Student: How can a binder cover exposed aromatic side chains while also satisfying the charged and polar groups around them? That is the problem at this site on an SRPBCC domain-containing protein from Bacillota.

The target sequence is: MNVQYRTDNTHAHQTISIDITSNTSHVFKLLGTTTGIKQWFPELSFEEEREGSRLVFDLGNGQYEYFNITSYEPNNHIAFTWAEGNVDFILEDKGDTITLTFKESLPYMFQAIAKDFTGWYFQIQSVKKLAETGQPLSKSDFDFESKSKEVEESLK

The starting minibinder, of 86 residues, is: MSEEEEREKRILYTNMLEFMEELAELAEERILPYISYLNVKRNMAKALRAIEELGDEEAKEEFIRKFRYLREKGIILFTLEDLLEE

A model of the two together, with the target as the first chain:
């Protein structure tokens, strides 16, 4: 797994590249369908599984947040807004494995950038584990606070 | 203010106080990316205004206590000042 941080005048960026022993069709179903995404991110669902539709983040008690699907290319690419920023999932077939490249861009007005980057860092690993073993990452498999401090230092 | 408007406002902030408790529990148990809670922020502001309009001092104390807890745990990052500006 390779992780890179970059900043410019308006945004902070996290790019994660990870190899997965699977195929693009399987991994894309985990990313781009309600049945798939709920296995690693249970609060999310799709209104419709297509570009121009929305993801729904269900926080419970009738509280929802919505994200716009900006790209939906089966087996290749899905992207959506993430609050005031955006995320991209890009799949590349390598034969016996695939490469998932995750890109996240958050504007500086987003007050919790390091924490959000840290959350996605572990969610991407959860997608890999789910695709390879049938189980997502468990809470005991990571140290969120330690990683979040590392991300904060990387963004300075 | 009508009795119906008062009842609707009490339901609004009672539901928000319950949500704030449940959000704290959810965040303790799960890996969640921190996101902007734009709709949640707006709805918290509406609930706080309803509490103040009805003068429900007990509900106001509960709201502030739960709000501070959510901030202390890093679950929400907007401030009470941000809510008052909504």
């Amino acid at each position: 797994m390779n992780v890179q941080y970059r900043t410019d005048n308006t945004h902070a960026h996290q790019t994660i590249s990870i190899d997965i022993t699977s195929n693009t069709s399987h991994v894309f179903k985990l990313l781009g369908t309600t049945t798939g995404i709920k296995q690693w991110f249970p609060e999310l669902s799709f209104e419709e599984e297509r570009e121009g539709s929305r993801l729904v983040f269900d926080l419970g008690n009738g509280q929802y947040e919505y994200f716009n699907i900006t790209s939906y290319e089966p087996n290749n690419h899905i992207a959506f807004t993430w609050a005031e920023g955006n995320v991209d999932f890009i799949l590349e077939d390598k034969g016996d494995t695939i490469t998932l490249t995750f890109k996240e861009s958050l504007p500086y007005m987003f007050q919790a950038i390091a924490k959000d980057f840290t959350g996605w860092y572990f969610q991407i690993q959860s997608v890999k584990k789910l695709a390879e073993t049938g189980q997502p990452l468990s809470k005991s498999d990571f140290d969120f606070e330690s990683k979040s401090k590392e991300v904060e230092e990387s963004l300075k | 203010m009508s009795e119906e408007e008062e009842r609707e406002k009490r339901i609004l902030y009672t539901n928000m106080l319950e949500f704030m408790e449940e959000l704290a529990e959810l965040a303790e148990e799960r890996i969640l990316p921190y996101i902007s809670y734009l709709n949640v922020k707006r709805n918290m502001a509406k609930a706080l205004r309803a509490i103040e309009e009805l003068g429900d001092e007990e509900a106001k104390e509960e709201f502030i206590r739960k709000f501070r807890y959510l901030r202390e745990k890093g679950i929400i990052l907007f401030t009470l000042e941000d809510l008052l500006e909504e």

Tutor: All structures and outcomes here are model predictions, so experiments might show something different. At the start, a binder loop lays P33 and I35 against target aromatics including F41, F57 and W82. Binder helix 1 meets target L59, N61 and Q63, while the backbone at the beginning of helix 2 hydrogen-bonds to target E65. Each variant is compared with its parent, the best design so far.

Student: What happens with M16Q in helix 1 and V40H in helix 2?

Tutor: The variant ranks lower. In the parent, M16 grazes target Q63 and the V40 backbone bonds to target E65. The variant has no reliable pose, so I cannot say which contact suffers.

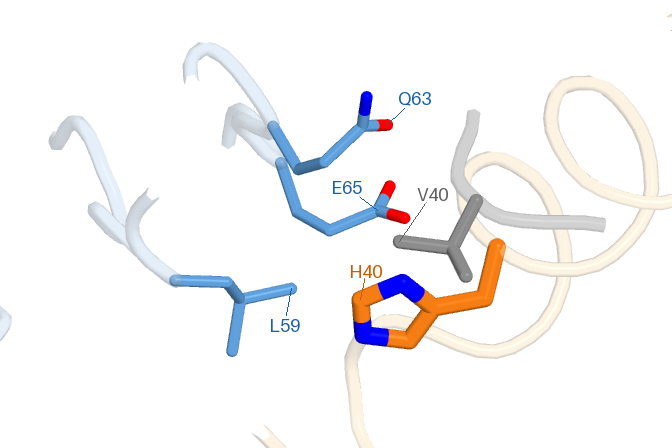
V40H overlaid on the parent's pose near target L59, Q63 and E65, with the old side chain gray, the new one orange and target residues blue. In every panel, a dashed line is a polar contact in that particular model; the text follows the consensus of the predictions, so the two can differ.

Student: And R30I in the loop with N39Q in helix 2?

Tutor: Predicted binding is greatly reduced. The parent's R30 forms a salt bridge with target E43, and N39 hydrogen-bonds to the backbone of target Y64. Isoleucine has no charge and glutamine lengthens the amide's reach. Either could matter, but the new arrangement is uncertain.

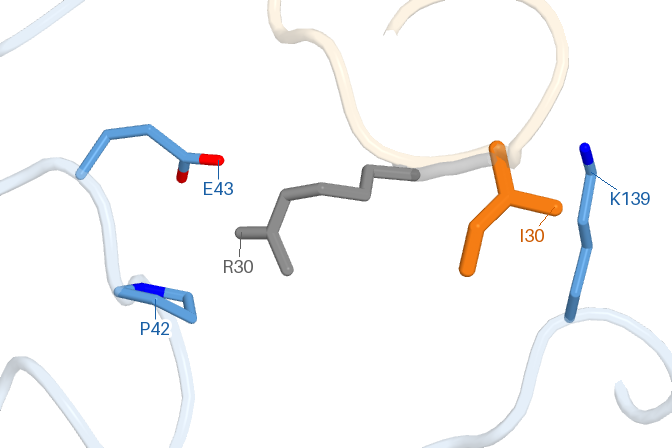
R30I overlaid on the parent's pose, with target P42, E43 and K139.

Student: What about M16N and E22A, both in helix 1?

Tutor: The calculation disfavors them. Alanine cannot reproduce the hydrogen bond from E22 to target N61, and asparagine is shorter than the methionine that brushes target Q63. Without a dependable pose, these remain possible causes.

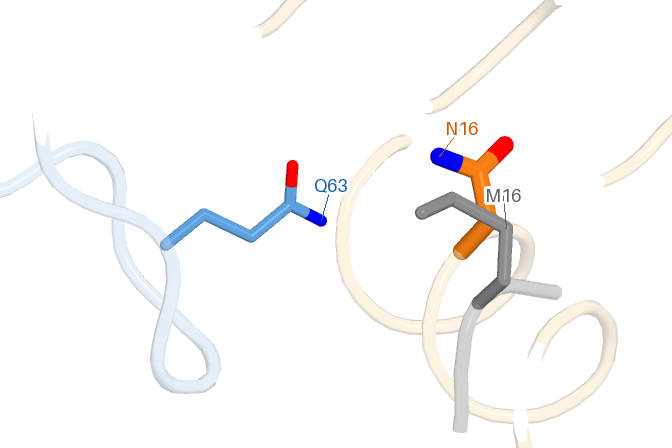
M16N beside target Q63.

Student: How do the loop substitutions L32R and I35L fare?

Tutor: The modelled interaction gets weaker. The parent's L32 only skims target E43, whereas I35 rests against target F57, E65 and W82. Leucine branches differently and might fit there less well, but the added arginine could also contribute, and the variant's placement is unclear.

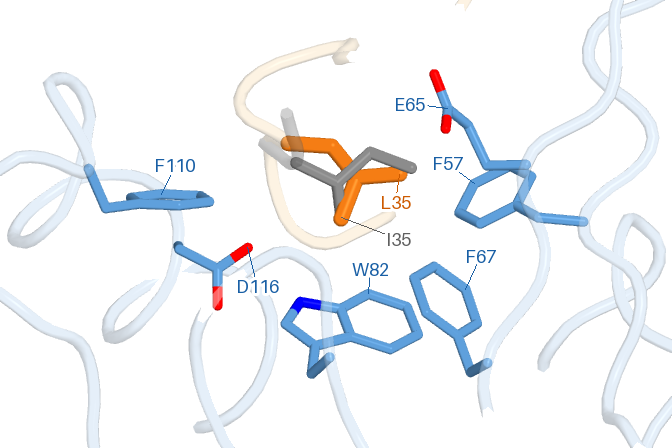
I35L among target F57, E65, F67 and W82.

Student: What does S36R do alone?

Tutor: It ranks far lower. The loop's serine hydrogen-bonds to target E84 and touches target F110. Arginine might seem a natural partner for glutamate, but no convincing pose emerges. I infer that this position suits a compact side chain.

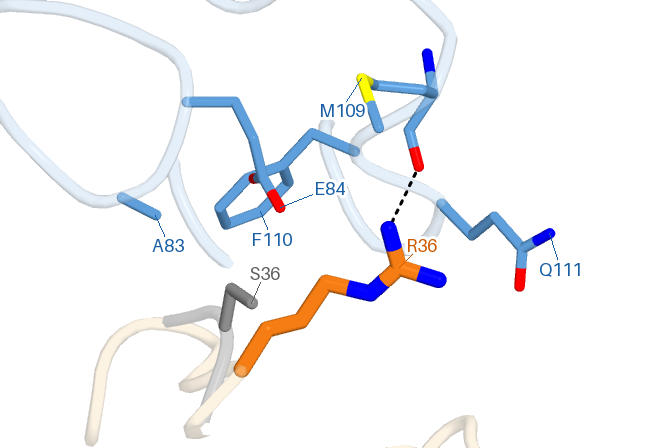
S36R near target A83, E84 and F110.

Student: And F19Y in helix 1 with L77P in a later loop?

Tutor: This pair is strongly disfavored by the calculation. In the parent, F19 lies against target L59, N61 and Q63, and L77 against target Q111 and A112. Tyrosine adds a hydroxyl to accommodate and proline restricts the backbone, though the new contacts are too uncertain to implicate either.

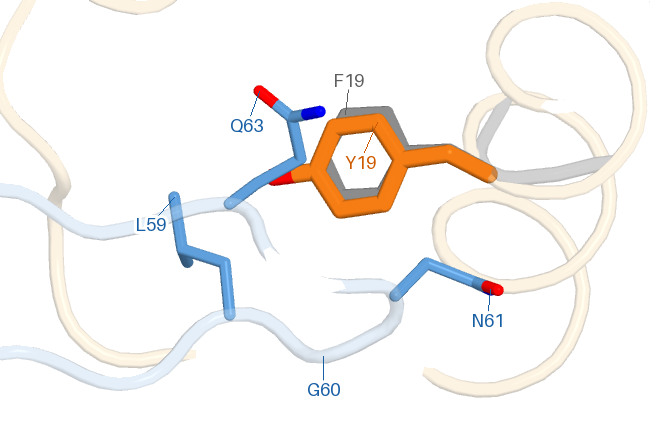
F19Y overlaid on the parent's pose, with target L59, N61 and Q63.

Student: What about T14L in helix 1 and Y34Q in the central loop?

Tutor: Predicted binding is improved, and this becomes the parent. Position 14 has no steady target contact before or after. Q34 still touches target A112 but lacks tyrosine's contact with K115 and backbone bond to D116. Binder P33 trades target G119 and W120 for F57. These contacts do not clearly explain the gain, and neither substitution is isolated.

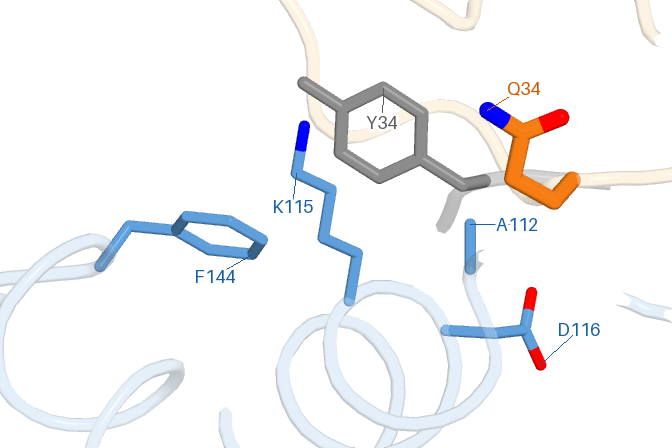
Y34Q with target A112, K115 and D116.

Student: Suppose Q34Y restores the tyrosine, together with Y37F in the same loop?

Tutor: That ranks lower. Y34 regains its backbone bond to target D116, while F37, lacking the hydroxyl, keeps contact with target L59 but loses E65. Binder P33 also leaves target F57. Recovering a hydrogen bond need not improve the whole design.

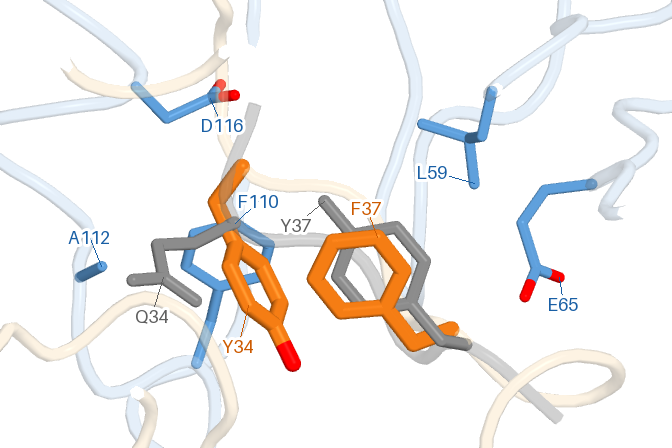
Q34Y and Y37F with target L59, E65, A112 and D116.

Student: How about Y37H with L38N, where the loop enters helix 2?

Tutor: The modelled interaction gets much weaker. The parent's Y37 leans on target L59 and E65, and the L38 backbone bonds to that glutamate. More polar side chains may unsettle this junction, but the variant cannot be placed reliably.

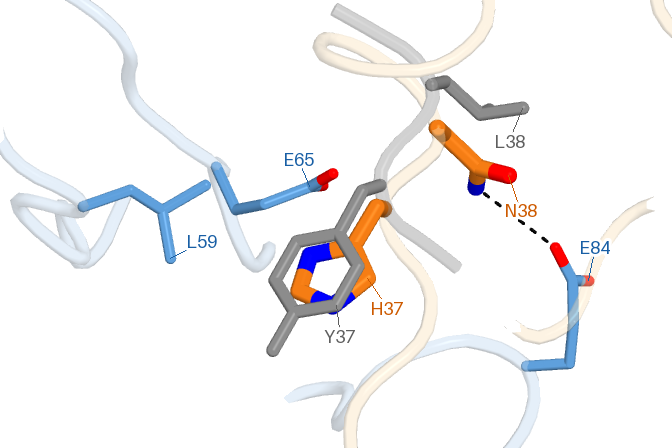
Y37H and L38N near target L59, E65 and E84.

Student: And E18A with L26P in helix 1?

Tutor: They rank far lower. E18 and L26 only brush target N61 and E43, respectively, and their replacements have no trustworthy pose. Proline lacks the backbone hydrogen that a helix uses, so it could damage the scaffold even where target contact is light.

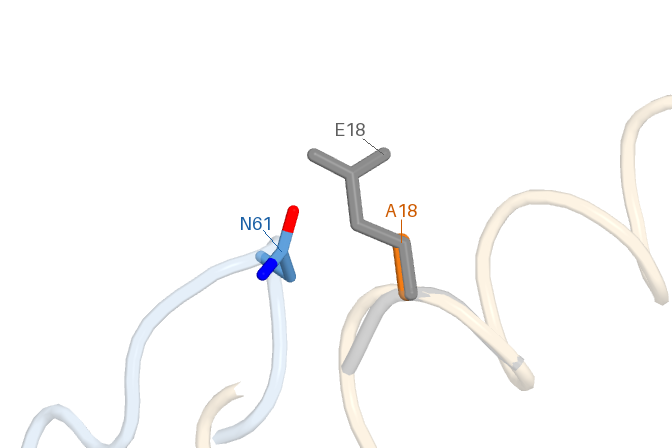
E18A overlaid on the parent's pose beside target N61.

Student: What does S36P do in the loop?

Tutor: Predicted binding is greatly improved, making this the new parent. Serine's hydrogen bond to target E84 gives way to proline packing against A83 and E84. This substitution stands alone, so it earns the credit. Its compact ring plausibly fits the surface while holding the loop in a suitable shape.

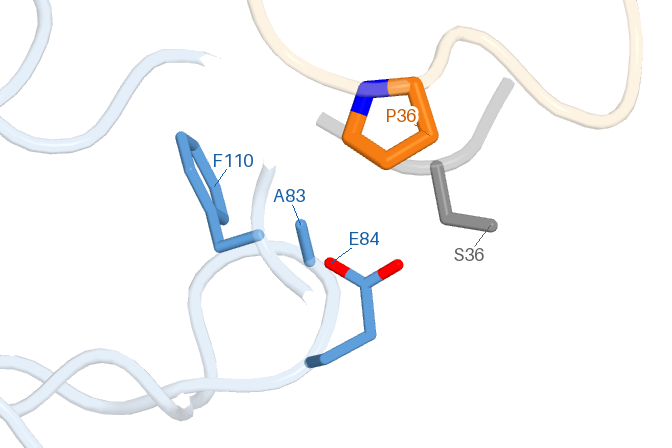
S36P with target A83, E84 and F110.

Student: What follows from E18D and L77R?

Tutor: The calculation strongly disfavors them. Position 18 still just grazes target N61. Where L77 touches target Q111, R77 forms a salt bridge with E84 and bonds to the F110 backbone. However, the pose shifts, and binder I35 loses target F67 and W82. The polar gains may not repay the lost packing.

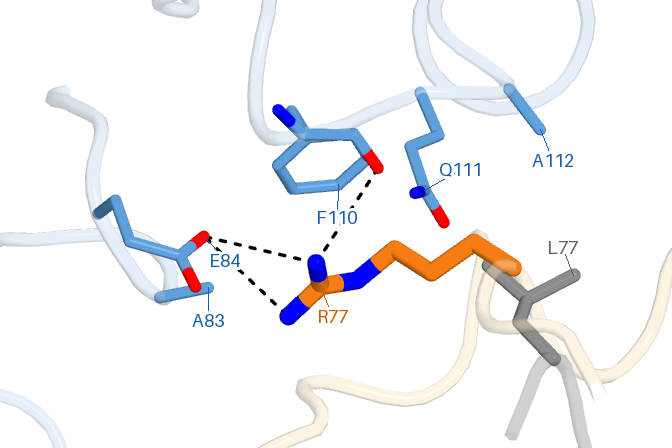
L77R near target E84, F110 and Q111.

Student: And Q34F with Y37H?

Tutor: This variant ranks far lower. In the parent, Q34 lightly touches target F110, A112 and K115; F34 instead meets F57. H37 makes a backbone bond to target E65 but loses tyrosine's packing against F57, L59 and E65. Binder P33 and I35 lose contacts too, suggesting a poorer fit along the loop.

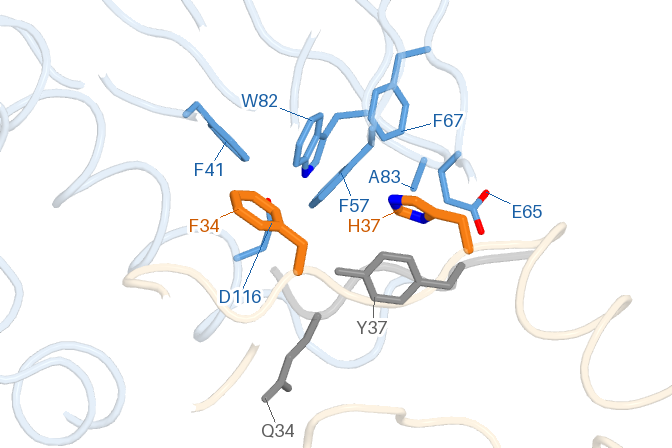
Q34F and Y37H with target F57, E65, W82 and D116.

Student: What about E22N in helix 1 with Y37L?

Tutor: The modelled interaction gets stronger, and both substitutions pass into the parent. N22 preserves the hydrogen bond to target N61 without a charge, while L37 only skims target L59 and E65. Binder I31 gains packing against target F122 and a backbone bond to Q123, although binder I35 loses target F67 and W82. The loop may sit better overall, but the credit cannot be divided.

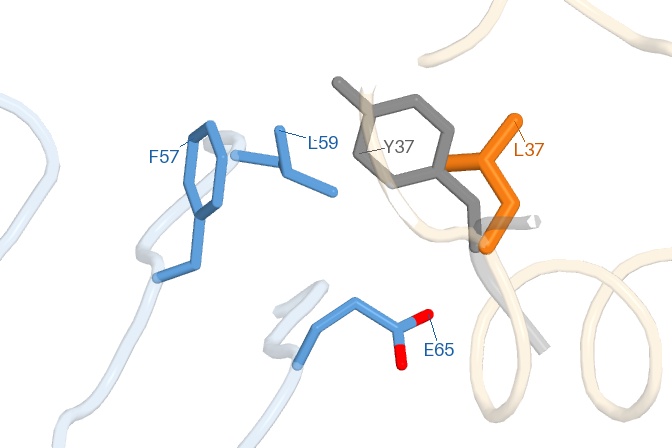
Y37L beside target F57, L59 and E65.

Student: How does R30M fare alone?

Tutor: Predicted binding is sharply reduced. Arginine rests on target P42 and pairs with E43. Methionine touches target E43 and F57 and makes a backbone bond to K139, but cannot form the salt bridge. The charge probably matters, which also fits the earlier variant containing R30I.

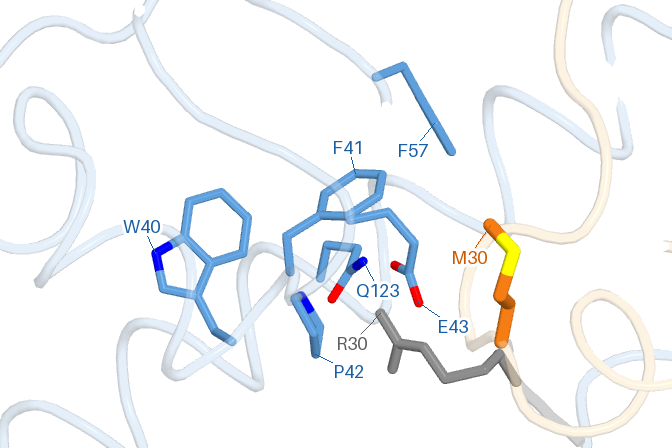
R30M with target P42, E43 and F57.

Student: And V40E with L77V?

Tutor: They rank far lower. V77 retains leucine's contacts with target Q111 and A112. In place of valine's backbone bond, E40 brings a negative charge close to target E65, and binder N39 loses its bond to target Y64. Repulsion is a plausible cause, though V40E is not isolated.

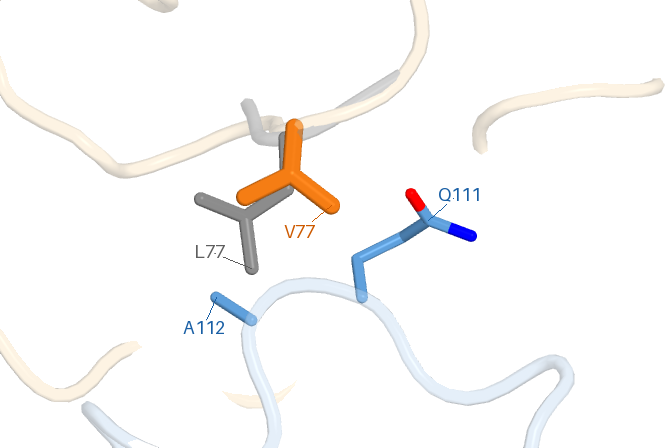
L77V near target Q111 and A112, with the parent overlaid on the variant's pose.

Student: What about the opposite charge, V40R?

Tutor: It is strongly disfavored by the calculation. A salt bridge to target E65 replaces the backbone bond, but the binder shifts: its F19 loses target N61, its L26 loses target E43, and its E28 loses target K139. Long or polar side chains at position 40 may disturb how the helix meets E65, whatever their charge.

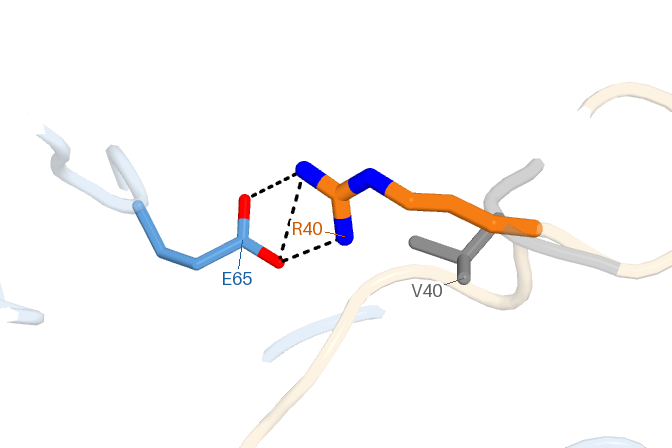
V40R beside target E65, with the parent overlaid on the variant's pose.

Student: And P36A?

Tutor: The modelled interaction gets much weaker. In this parent, P36 nestles against target F57, F67, W82 and A83, whereas alanine reaches only A83. Being small is evidently insufficient; proline's ring probably contributes both packing and backbone restraint.

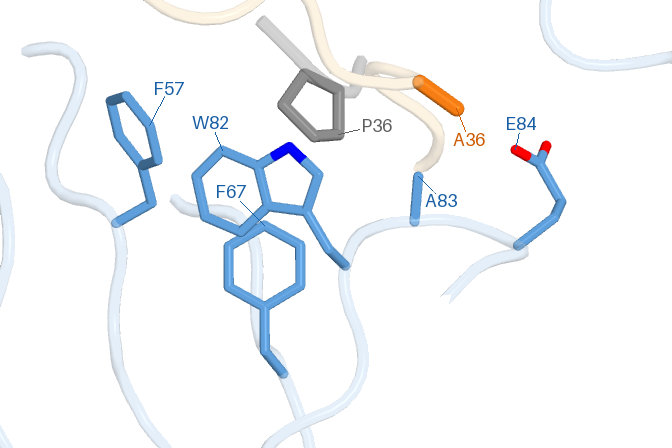
P36A among target F57, F67, W82 and A83.

Student: Which design comes out best overall?

Tutor: The one carrying T14L, E22N, Y34Q, S36P and Y37L. It ranks far higher than the start, and its interface is confidently predicted.

Its sequence is: MSEEEEREKRILYLNMLEFMENLAELAEERILPQIPLLNVKRNMAKALRAIEELGDEEAKEEFIRKFRYLREKGIILFTLEDLLEE

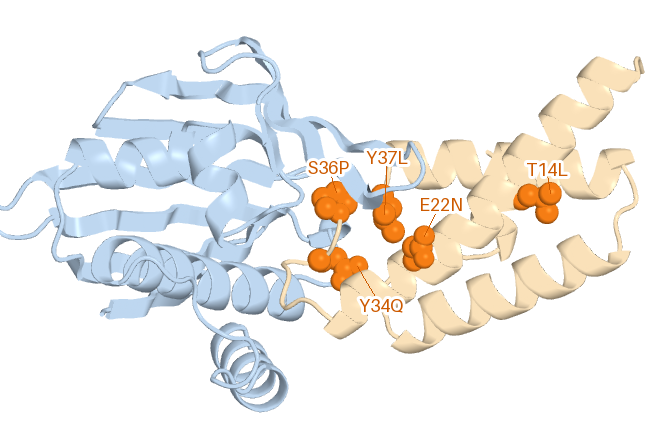
The whole final complex, with the target pale blue, the binder pale orange and side chains that differ from the start as orange spheres.

Student: So what does this target want from a binder?

Tutor: The predictions favor a largely nonpolar loop spread over its aromatics. Binder I31 meets target F122, F142 and F144; binder P33 meets target F41, W82 and W120; and binder I35 meets target F57 and L59. The clearest preferences are proline at 36, arginine at 30 opposite target E43, and valine over arginine at 40, where the backbone of binder residues 38 to 40 bonds to target E65.

Around this core, binder F19 and L77 provide nonpolar packing, and the amides of binder N15, N22, Q34, N39 and N43 offer hydrogen bonds. N22, Q34 and L37, like L14, are supported only as parts of paired substitutions. The predictions argue against removing the charge at 30 and against new salt bridges that displace existing packing. More tentatively, they disfavor aromatics at 34, an acid beside target E65 and proline within helix 1.